The target was a helix-turn-helix domain-containing protein from Escherichia coli. The site lay across several of its helices and a loop near the end of the chain, and the binder was a 119-residue nanobody.

Target sequence: MVIPVKYTEKRVELILNALKEGYSLREIAEMPSIGISRQTINDWRHRYPEFNDAITWIQTTNAIDHWETALEQTEKAIRAAHLDGDTKLECAMLMKAAEINIRLGELKLKLRKPGWLENDE

Starting nanobody: EVQLVESGGGLVQAGGSLRLFCAASGFTFSKYFMAWLRQAPGKRREWVALILTNGNTVYAKSVKDRFTISRDNAKNTVSLQMNSLKPEDTAIYFCAKIEYSRGIFDFSWGQGTQVTVSS

A model of the two together, with the target as the first chain:
Amino acid sequence: MVIPVKYTEKRVELILNALKEGYSLREIAEMPSIGISRQTINDWRHRYPEFNDAITWIQTTNAIDHWETALEQTEKAIRAAHLDGDTKLECAMLMKAAEINIRLGELKLKLRKPGWLENDE
Amino acid sequence: EVQLVESGGGLVQAGGSLRLFCAASGFTFSKYFMAWLRQAPGKRREWVALILTNGNTVYAKSVKDRFTISRDNAKNTVSLQMNSLKPEDTAIYFCAKIEYSRGIFDFSWGQGTQVTVSS
Repeated sequence: MVIPVKYTEKRVELILNALKEGYSLREIAEMPSIGISRQTINDWRHRYPEFNDAITWIQTTNAIDHWETALEQTEKAIRAAHLDGDTKLECAMLMKAAEINIRLGELKLKLRKPGWLENDE
Repeated sequence: EVQLVESGGGLVQAGGSLRLFCAASGFTFSKYFMAWLRQAPGKRREWVALILTNGNTVYAKSVKDRFTISRDNAKNTVSLQMNSLKPEDTAIYFCAKIEYSRGIFDFSWGQGTQVTVSS
């Protein structure tokens, strides 16, 4: 039987901060400086609800930031295609923007008060 | 009911320090993650520091090693020590209570306190 790596505040903090910086859990499990396997991280998520909640929060907010950035770039492409008269490209980019908005809508269901999602209008 | 009152903001020179405070009431403070969010002019609100109920902390890359979040469960306060301030830290700073339940994050924040960093 393999003895599990001990769940400590220092190890948790290293994982959560790396996650916030944009590394995936797979990438984190491969970092020698962290020294914690993917299996151990998964076990901790099951055993420690607060750890799982923190992971989920960081992943959800990172994903929202990613797709919001993608949407901004897509909207710029729509405007450029429109000014160029490139109707085919404009339509393709409008469809991409719609797909991104669906993904953002699914993520937003995880947040009741999405301050950074509503552009303080 | 739930109240979060931020204080300690002001005008400071680049390289300086400020300490923000958040007084919390109307809920069982020790049961919730607390965070500091900020909103710079023309930008979306972003969270920059998170503190778990067990005291673990998480920071945005842009503030890591310069900012320190802490909580005092006896006084129902959260603080943010901000060192080596830069003009890009200029924002309204909000204290937030974060709850995660059944796949949904629900959170509240206060009115905010202005931090202005001049060069």

All structures, and all verdicts on whether a substitution strengthened, weakened or maintained binding, were computed rather than measured. Numbering runs sequentially along each chain, not by an antibody scheme. Each mutant was made from, and compared with, the working design, meaning the best variant up to that point.

## Mutant 1: p.Thr57Gly

Binder Thr57, in CDR2, hydrogen-bonded to target Glu13 and made a backbone hydrogen bond with target Asn17. Replacing it with glycine was predicted to be severely damaging. No reliable binding pose emerged. Glycine has no hydroxyl and makes a backbone more flexible, and either effect could have unsettled CDR2.

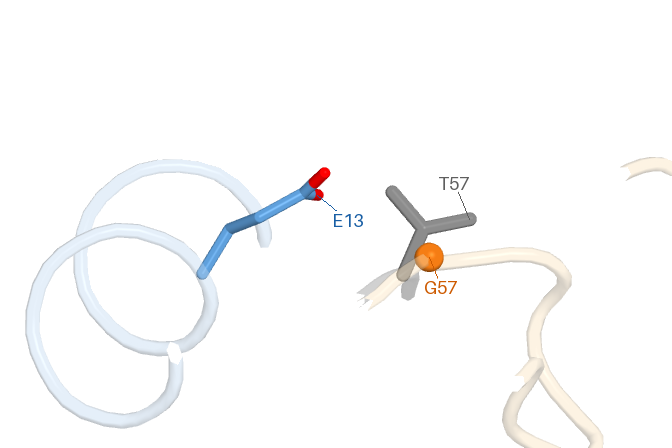
The p.Thr57Gly mutant is overlaid on the earlier pose near target Glu13, with the old residue gray, the new one orange and the target blue. Only one of the repeated predictions is pictured each time, with dashes for its possible hydrogen bonds; the text counts only contacts that most of the models share.

## Mutant 2: p.Phe33Asn

In CDR1, Phe33 rested against target Glu50, Asp53 and Ala54. Asparagine brought a predicted gain, and this mutant became the working design. Asn33 lay against Glu50 and hydrogen-bonded to its backbone, so a small polar group may have suited this acidic patch. The effects also spread: binder Leu50 and Leu52 reached target Ala54 and Leu16, respectively, binder Thr53 lost its hydrogen bonds to Glu50, and binder Arg44 switched its salt bridge from target Glu72 to Asp65.

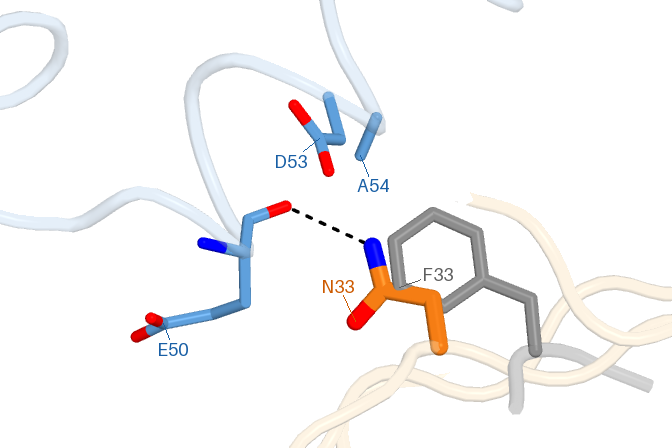
The p.Phe33Asn substitution is shown beside target Glu50, Asp53 and Ala54.

## Mutant 3: p.Gly103Asp + p.Phe107Trp

Both positions lay in CDR3. Gly103 grazed target Lys110, while Phe107 leaned on target Leu111 and Trp116 and made a backbone hydrogen bond with Lys113. The pair gave a large predicted loss, and the binder could not be placed with confidence. Aspartate may have restricted the loop, or tryptophan may have been too bulky; their effects were not separated.

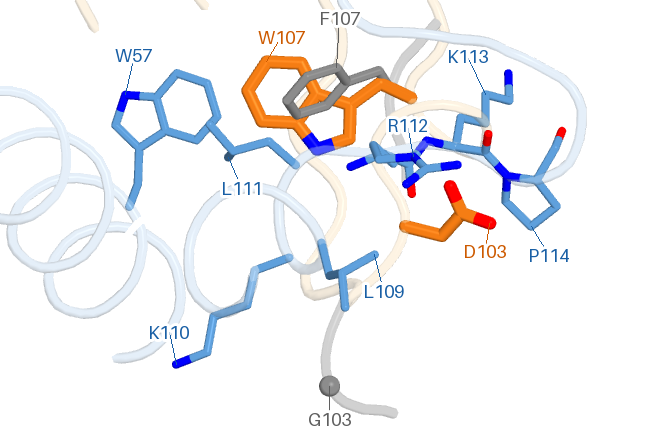
The p.Gly103Asp + p.Phe107Trp mutant is overlaid on the earlier pose, with target Trp57 and Leu109 through Pro114.

## Mutant 4: p.Thr57Asn

In the working design, binder Thr57 now only brushed target Asn17. Asparagine at this CDR2 position was predicted to be highly damaging, and the pose became uncertain. So faint a contact did not explain the result. Since glycine had also fared badly, threonine's branched side chain perhaps helped maintain the local backbone shape.

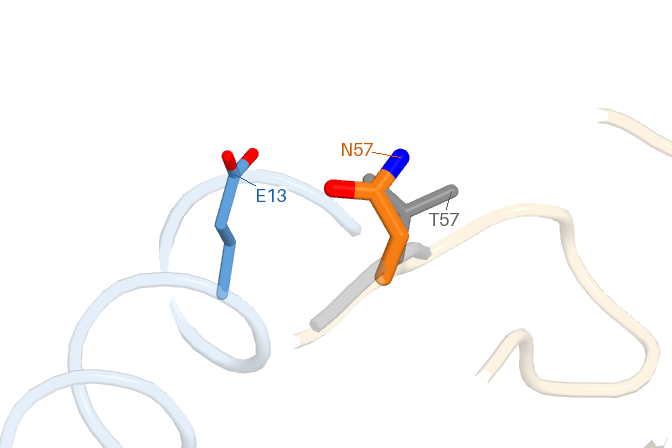
The p.Thr57Asn substitution is shown near target Glu13.

## Mutant 5: p.Val58Tyr + p.Ile98Leu

Val58 of CDR2 sat among target Leu16, Lys20 and Ile58, and Ile98 of CDR3 touched target Trp57. A large predicted loss followed their joint replacement, with no trustworthy pose. Tyrosine plausibly overfilled the space that held valine, although leucine's different branching could also have disturbed the fit against Trp57.

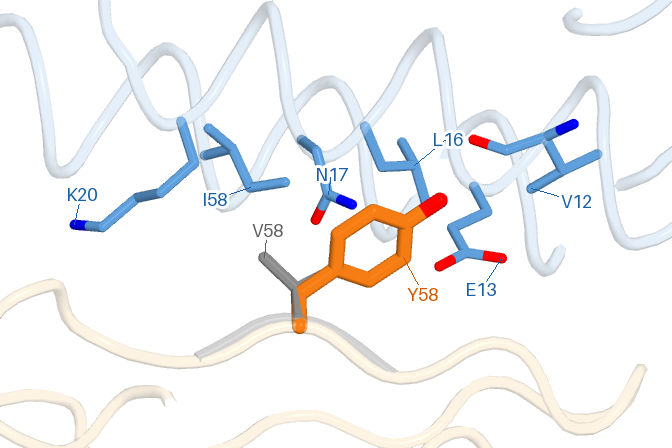
The p.Val58Tyr substitution is overlaid on the earlier pose, among target residues including Leu16, Asn17, Lys20 and Ile58.

## Mutant 6: p.Val58Gly + p.Glu99Leu

This mutant removed the side chain of binder Val58, which met target Leu16, Lys20 and Ile58, and changed CDR3 Glu99, which skimmed target Asp53. It was predicted to be damaging. The nanobody adopted a different pose, with Gly58 just reaching target Cys91 and Leu99 making no lasting contact. Loss of valine's nonpolar packing was a likely cause, though it was not tested alone.

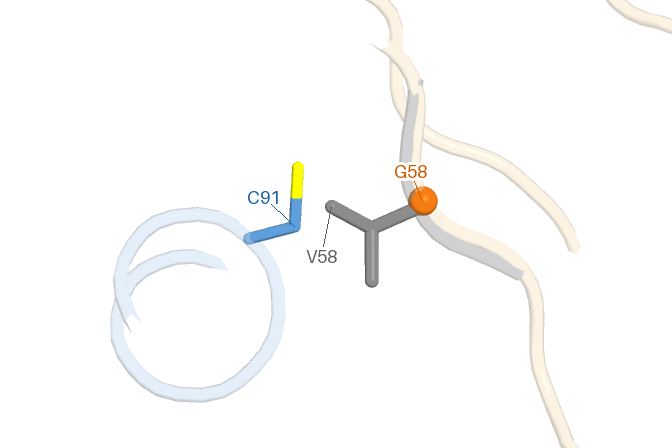
The p.Val58Gly substitution is shown near target Cys91, with the previous binder overlaid on the new pose.

## Mutant 7: p.Asn33Leu + p.Tyr100Ala

Binder Asn33 hydrogen-bonded to the backbone of target Glu50. Tyr100, in CDR3, covered target Asp53 and Thr56 and made a backbone hydrogen bond with Asp53. Changing both produced a large predicted loss. Leu33 still touched Glu50 and Ala100 still touched Asp53, but those hydrogen bonds and the Thr56 contact vanished. The pose shifted, and binder Arg44 lost its salt bridge. Removing an amide and a ring together probably left this helix poorly held.

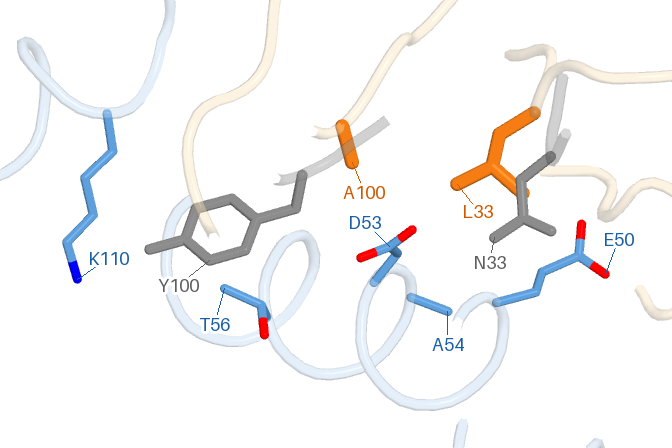
The p.Asn33Leu + p.Tyr100Ala substitutions are shown with target Glu50, Asp53, Ala54, Thr56 and Lys110.

## Mutant 8: p.Asn56Ala + p.Phe107Ile

Asn56 of CDR2 touched target Glu9 and Val12 and hydrogen-bonded to the Glu9 backbone. Phe107 of CDR3 contacted target Leu111 and Trp116, with a backbone hydrogen bond to Lys113. The combination was predicted to be advantageous, and both substitutions were carried forward.

Ala56 fitted against Glu9, Val12 and Glu13, and its neighbor Thr57 gained hydrogen bonds to Glu13. Ile107 gave up the Lys113 bond but added target Trp57 to its nonpolar partners, while binder Arg44 returned to target Glu72. Smaller side chains may have let both loops settle more snugly, but neither substitution could be credited alone.

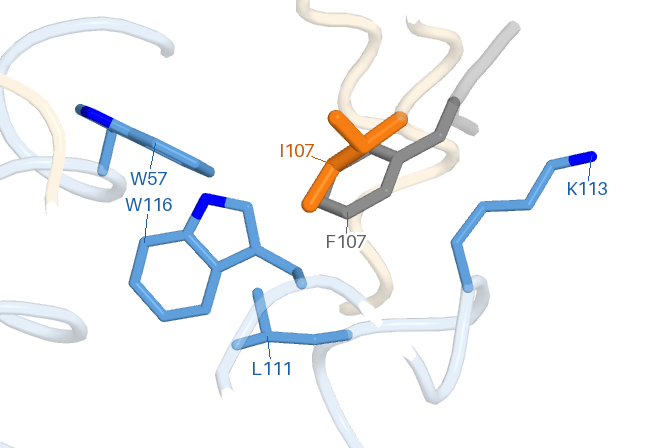
The p.Phe107Ile substitution is shown with target Trp57, Leu111, Lys113 and Trp116.

## Mutant 9: p.Ile98Val + p.Phe105Ser

Within CDR3, Ile98 touched target Trp57, while Phe105 nestled against target Thr56, Trp57 and Leu111 and paired its backbone with those of Lys110 and Arg112. The result was a predicted loss. Val98 still reached Trp57, but Ser105 retained only the backbone bond to Lys110, and binder Lys64 lost its salt bridge with target Glu21. The missing aromatic ring was the likelier cause, since serine cannot cover the same nonpolar surface.

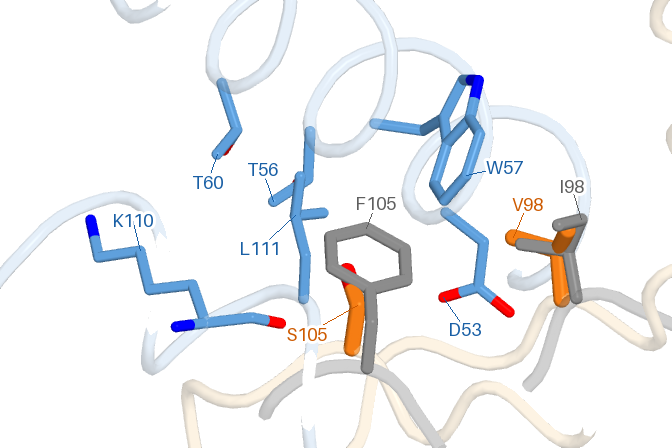
The p.Ile98Val + p.Phe105Ser substitutions are shown with target residues including Thr56, Trp57, Lys110 and Leu111.

## Mutant 10: p.Gly55Ser

Gly55 of CDR2 made only glancing contact with target Glu9 and Glu13. Serine was predicted to be tolerated, and the working design stayed unchanged. Ser55 touched the same residues just as lightly, suggesting that its hydroxyl found no useful partner at this edge of the interface.

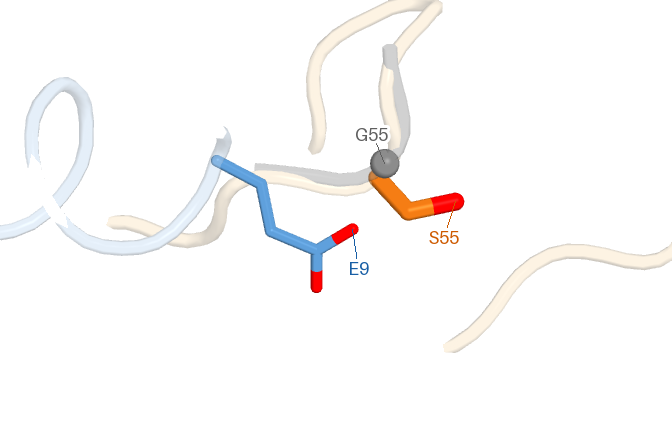
The p.Gly55Ser substitution is shown near target Glu9.

## Mutant 11: p.Thr57Tyr + p.Val58Gln

Binder Thr57 hydrogen-bonded to target Glu13 and Asn17, and the adjacent Val58 lay against target Leu16, Asn17, Lys20 and Ile58. Replacing both was predicted to be severely damaging. In the resulting, different pose, Tyr57 had no consistent partner and Gln58 rested on target Cys91. As earlier mutants had suggested, this stretch of CDR2 seemed to need compact, branched residues.

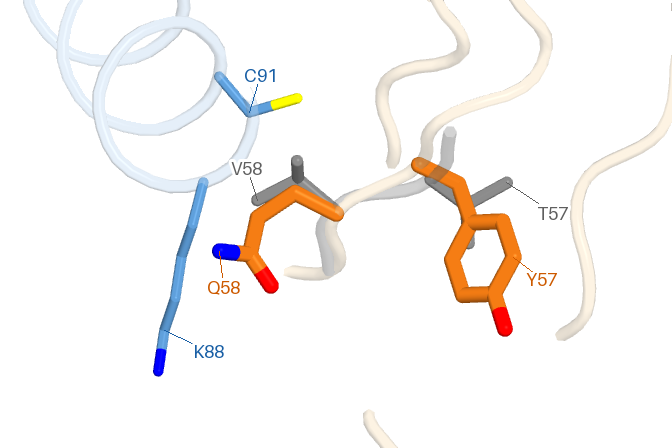
The p.Thr57Tyr + p.Val58Gln substitutions are shown with target Lys88 and Cys91, with the previous binder overlaid on the new pose.

## Mutant 12: p.Leu52Pro + p.Tyr100Phe

Leu52 of CDR2 spanned target Leu16, Glu50 and Ala54, and Tyr100 of CDR3 lay over target Asp53 and Thr56. This pair led to a predicted loss. Phe100 preserved the ring's contacts and added a backbone hydrogen bond with Asp53, whereas Pro52 scarcely reached Leu16 and Ala54. Proline was therefore the more probable cause, through its shorter reach or its constraint on the backbone.

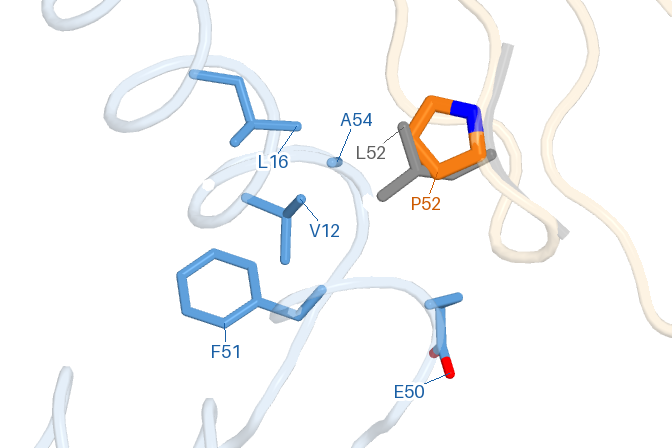
The p.Leu52Pro substitution is shown with target Val12, Leu16, Glu50, Phe51 and Ala54.

## Mutant 13: p.Ala56Thr

Binder Ala56 was tucked against target Glu9, Val12 and Glu13. Threonine in its place was predicted to be damaging. Thr56 kept Val12 and Glu13 but lost Glu9, and binder Thr57 lost its backbone hydrogen bond with Glu13. The larger, hydroxyl-bearing side chain may have nudged CDR2 out of alignment with this helix.

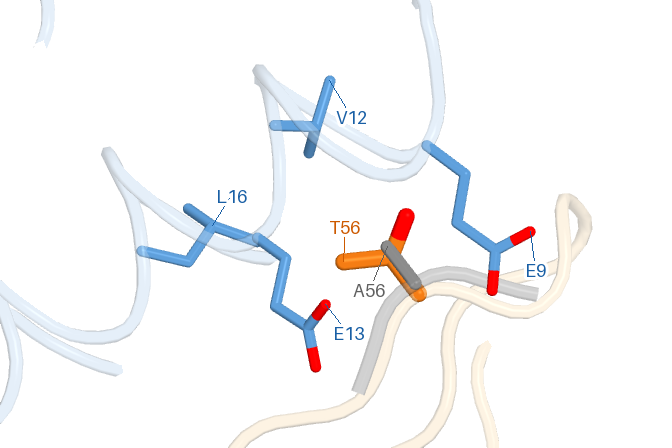
The p.Ala56Thr substitution is shown with target Glu9, Val12, Glu13 and Leu16.

## Mutant 14: p.Asn33Phe + p.Asn54Ser

Asn33 of CDR1 touched target Glu50 and bonded to its backbone, while Asn54 of CDR2 loosely bordered target Tyr7, Thr8, Glu9, Val12 and Glu50. Together the substitutions gave a predicted gain, and the mutant became the working design.

The restored Phe33 again covered Glu50, Asp53 and Ala54. Binder Ser54 and Thr53 both hydrogen-bonded to Glu50, and binder Ile107 gained a backbone bond with target Arg112. Short hydroxyl side chains and backbone amides are well suited to cradling a carboxylate. Because asparagine had earlier outperformed phenylalanine, the preference at position 33 may have depended on its neighbors, or Ser54 may have outweighed a cost.

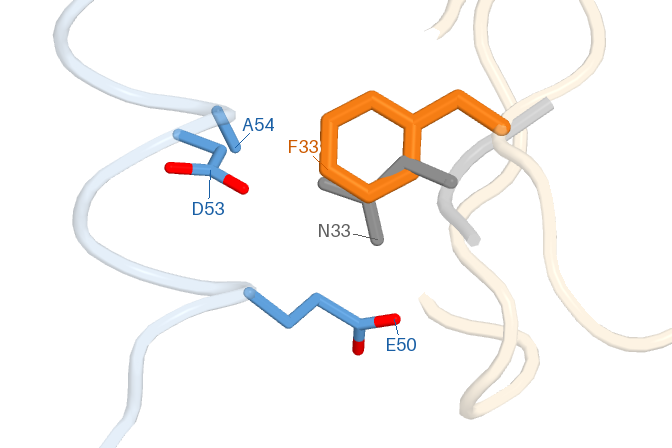
The p.Asn33Phe substitution is shown with target Glu50, Asp53 and Ala54.

## Mutant 15: p.Gly55His + p.Ile104Leu

Gly55 of CDR2 grazed target Glu9 and Glu13, and Ile104 of CDR3 leaned on target Arg112. Predicted binding was essentially unchanged, so neither substitution was kept. His55 remained peripheral, and Leu104 leaned on target Lys110 instead. The loop probably exchanged one long, basic side chain for a comparable packing partner.

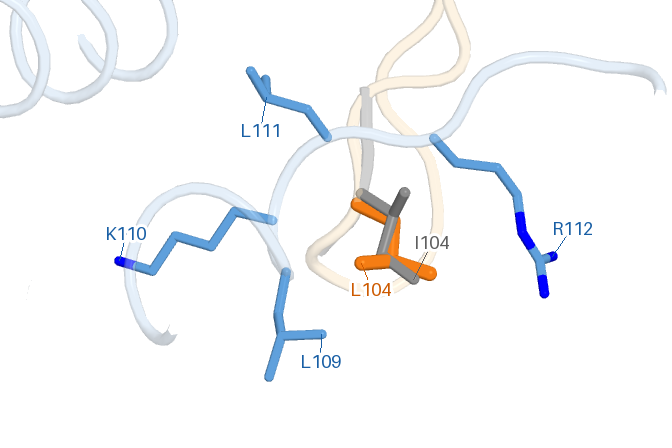
The p.Ile104Leu substitution is shown with target Leu109, Lys110, Leu111 and Arg112.

## Mutant 16: p.Phe33Val

The ring of binder Phe33 extended across target Glu50, Asp53 and Ala54. Shortening it to valine caused a predicted loss. Val33 reached only Glu50; in addition, binder Ser54 lost its hydrogen bonds to Glu50, and binder Val58 parted from target Ile58. Valine apparently offered neither the reach of phenylalanine nor the hydrogen bonding of asparagine.

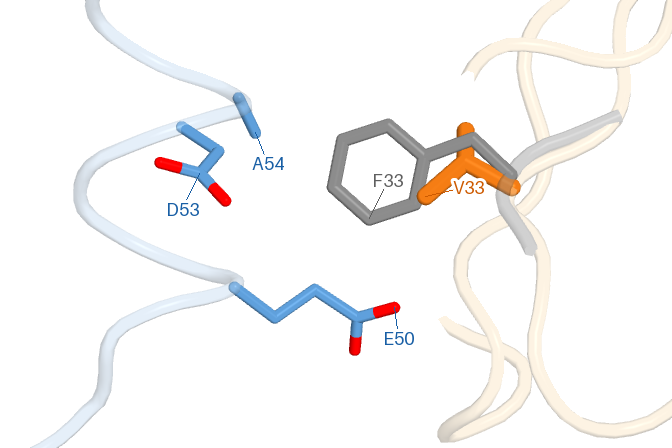
The p.Phe33Val substitution is shown with target Glu50, Asp53 and Ala54.

## Mutant 17: p.Gly55His + p.Tyr100His

Binder Gly55 lay at the fringe of target Glu9 and Glu13, and binder Tyr100 rested on target Asp53 and Thr56. Histidine at both positions was predicted to be tolerated but was not carried forward. His55 again made little contact, while His100 lost Thr56 but stayed against Asp53 and hydrogen-bonded to it. That polar interaction may have compensated for the smaller ring.

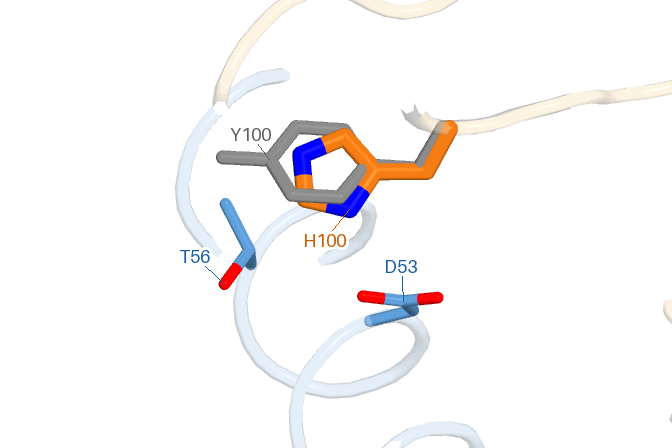
The p.Tyr100His substitution is shown with target Asp53 and Thr56.

## Mutant 18: p.Phe33Met

Methionine replaced binder Phe33, which contacted target Glu50, Asp53 and Ala54. The change was predicted to be neutral, and the working design kept phenylalanine. Met33 reached the same residues, suggesting that reach mattered more than aromaticity. As with valine, binder Ser54 lost its Glu50 bonds and binder Val58 its contact with target Ile58, so those losses alone were unlikely to explain valine's result.

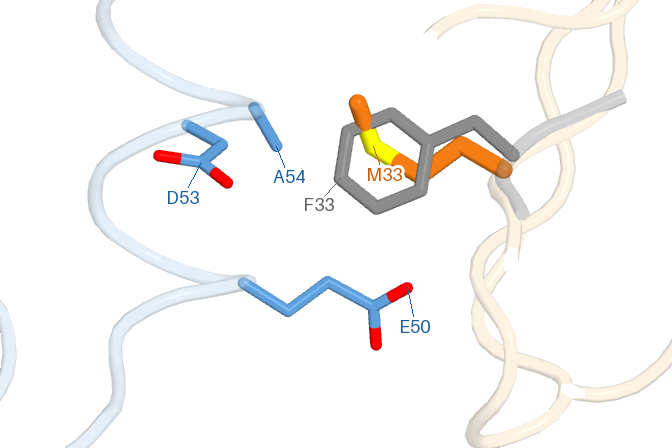
The p.Phe33Met substitution is shown with target Glu50, Asp53 and Ala54.

## Mutant 19: p.Ala56Val + p.Ser108Gly

Ala56 of CDR2 now rested only on target Glu13, and Ser108 of CDR3 brushed target Lys113. The pair was predicted to be tolerated, leaving the working design in place. Val56 contacted target Glu9, Val12 and Glu13, and Gly108 lightly touched target Pro114 and Trp116. Valine resembles threonine in shape, so the earlier loss at position 56 may have reflected polarity more than size, although the surrounding sequence also differed.

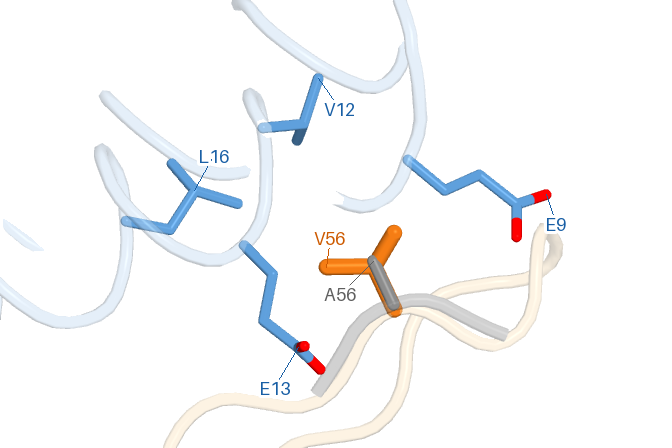
The p.Ala56Val substitution is shown with target Glu9, Val12, Glu13 and Leu16.

## What the predictions favored

The best design was mutant 14, which differed from the start by p.Asn54Ser + p.Asn56Ala + p.Phe107Ile. It showed a large predicted gain over the starting nanobody, and its interface was modelled with confidence.

Final nanobody: EVQLVESGGGLVQAGGSLRLFCAASGFTFSKYFMAWLRQAPGKRREWVALILTSGATVYAKSVKDRFTISRDNAKNTVSLQMNSLKPEDTAIYFCAKIEYSRGIFDISWGQGTQVTVSS

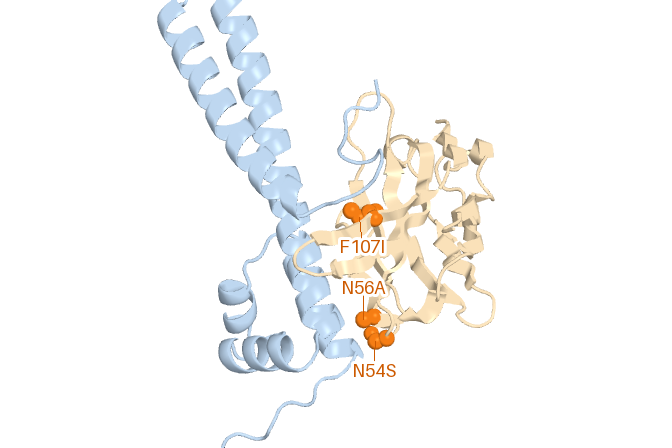
The whole final complex is shown with the target pale blue, the binder pale orange and the side chains that differ from the start as orange spheres.

The predictions favored a binder that surrounded target Trp57 with nonpolar side chains: Trp47, Leu50, Ile98, Phe105 and Ile107. The last two also paired their backbones with the target loop around Arg112. Salt bridges flanked this core, joining binder Arg44, Lys64 and Asp106 to target Glu72, Glu21 and Arg112, respectively, although those binder positions were never varied.

In CDR2, the preference was for compact, branched Thr57 and Val58 against the target helix running through Glu13 and Lys20; every mutant that altered either gave a predicted loss. A small nonpolar residue suited position 56, leucine suited 52, and short hydroxyl side chains at 53 and 54 complemented target Glu50. Binder position 33 did well with the reach of phenylalanine or methionine or, in the starting sequence, the hydrogen bonding of asparagine. Position 100 appeared to favor a ring, with histidine able to stand in for tyrosine, while positions 55, 104 and 108 accepted the changes tried without benefit.

The predictions argued against glycine or asparagine at binder position 57, valine at 33 and threonine at 56. Less directly, because the evidence came from paired substitutions, they also discouraged enlarging or removing the Val58 side chain, placing proline at 52, stripping the rings from 100 or 105, and combining aspartate at 103 with tryptophan at 107.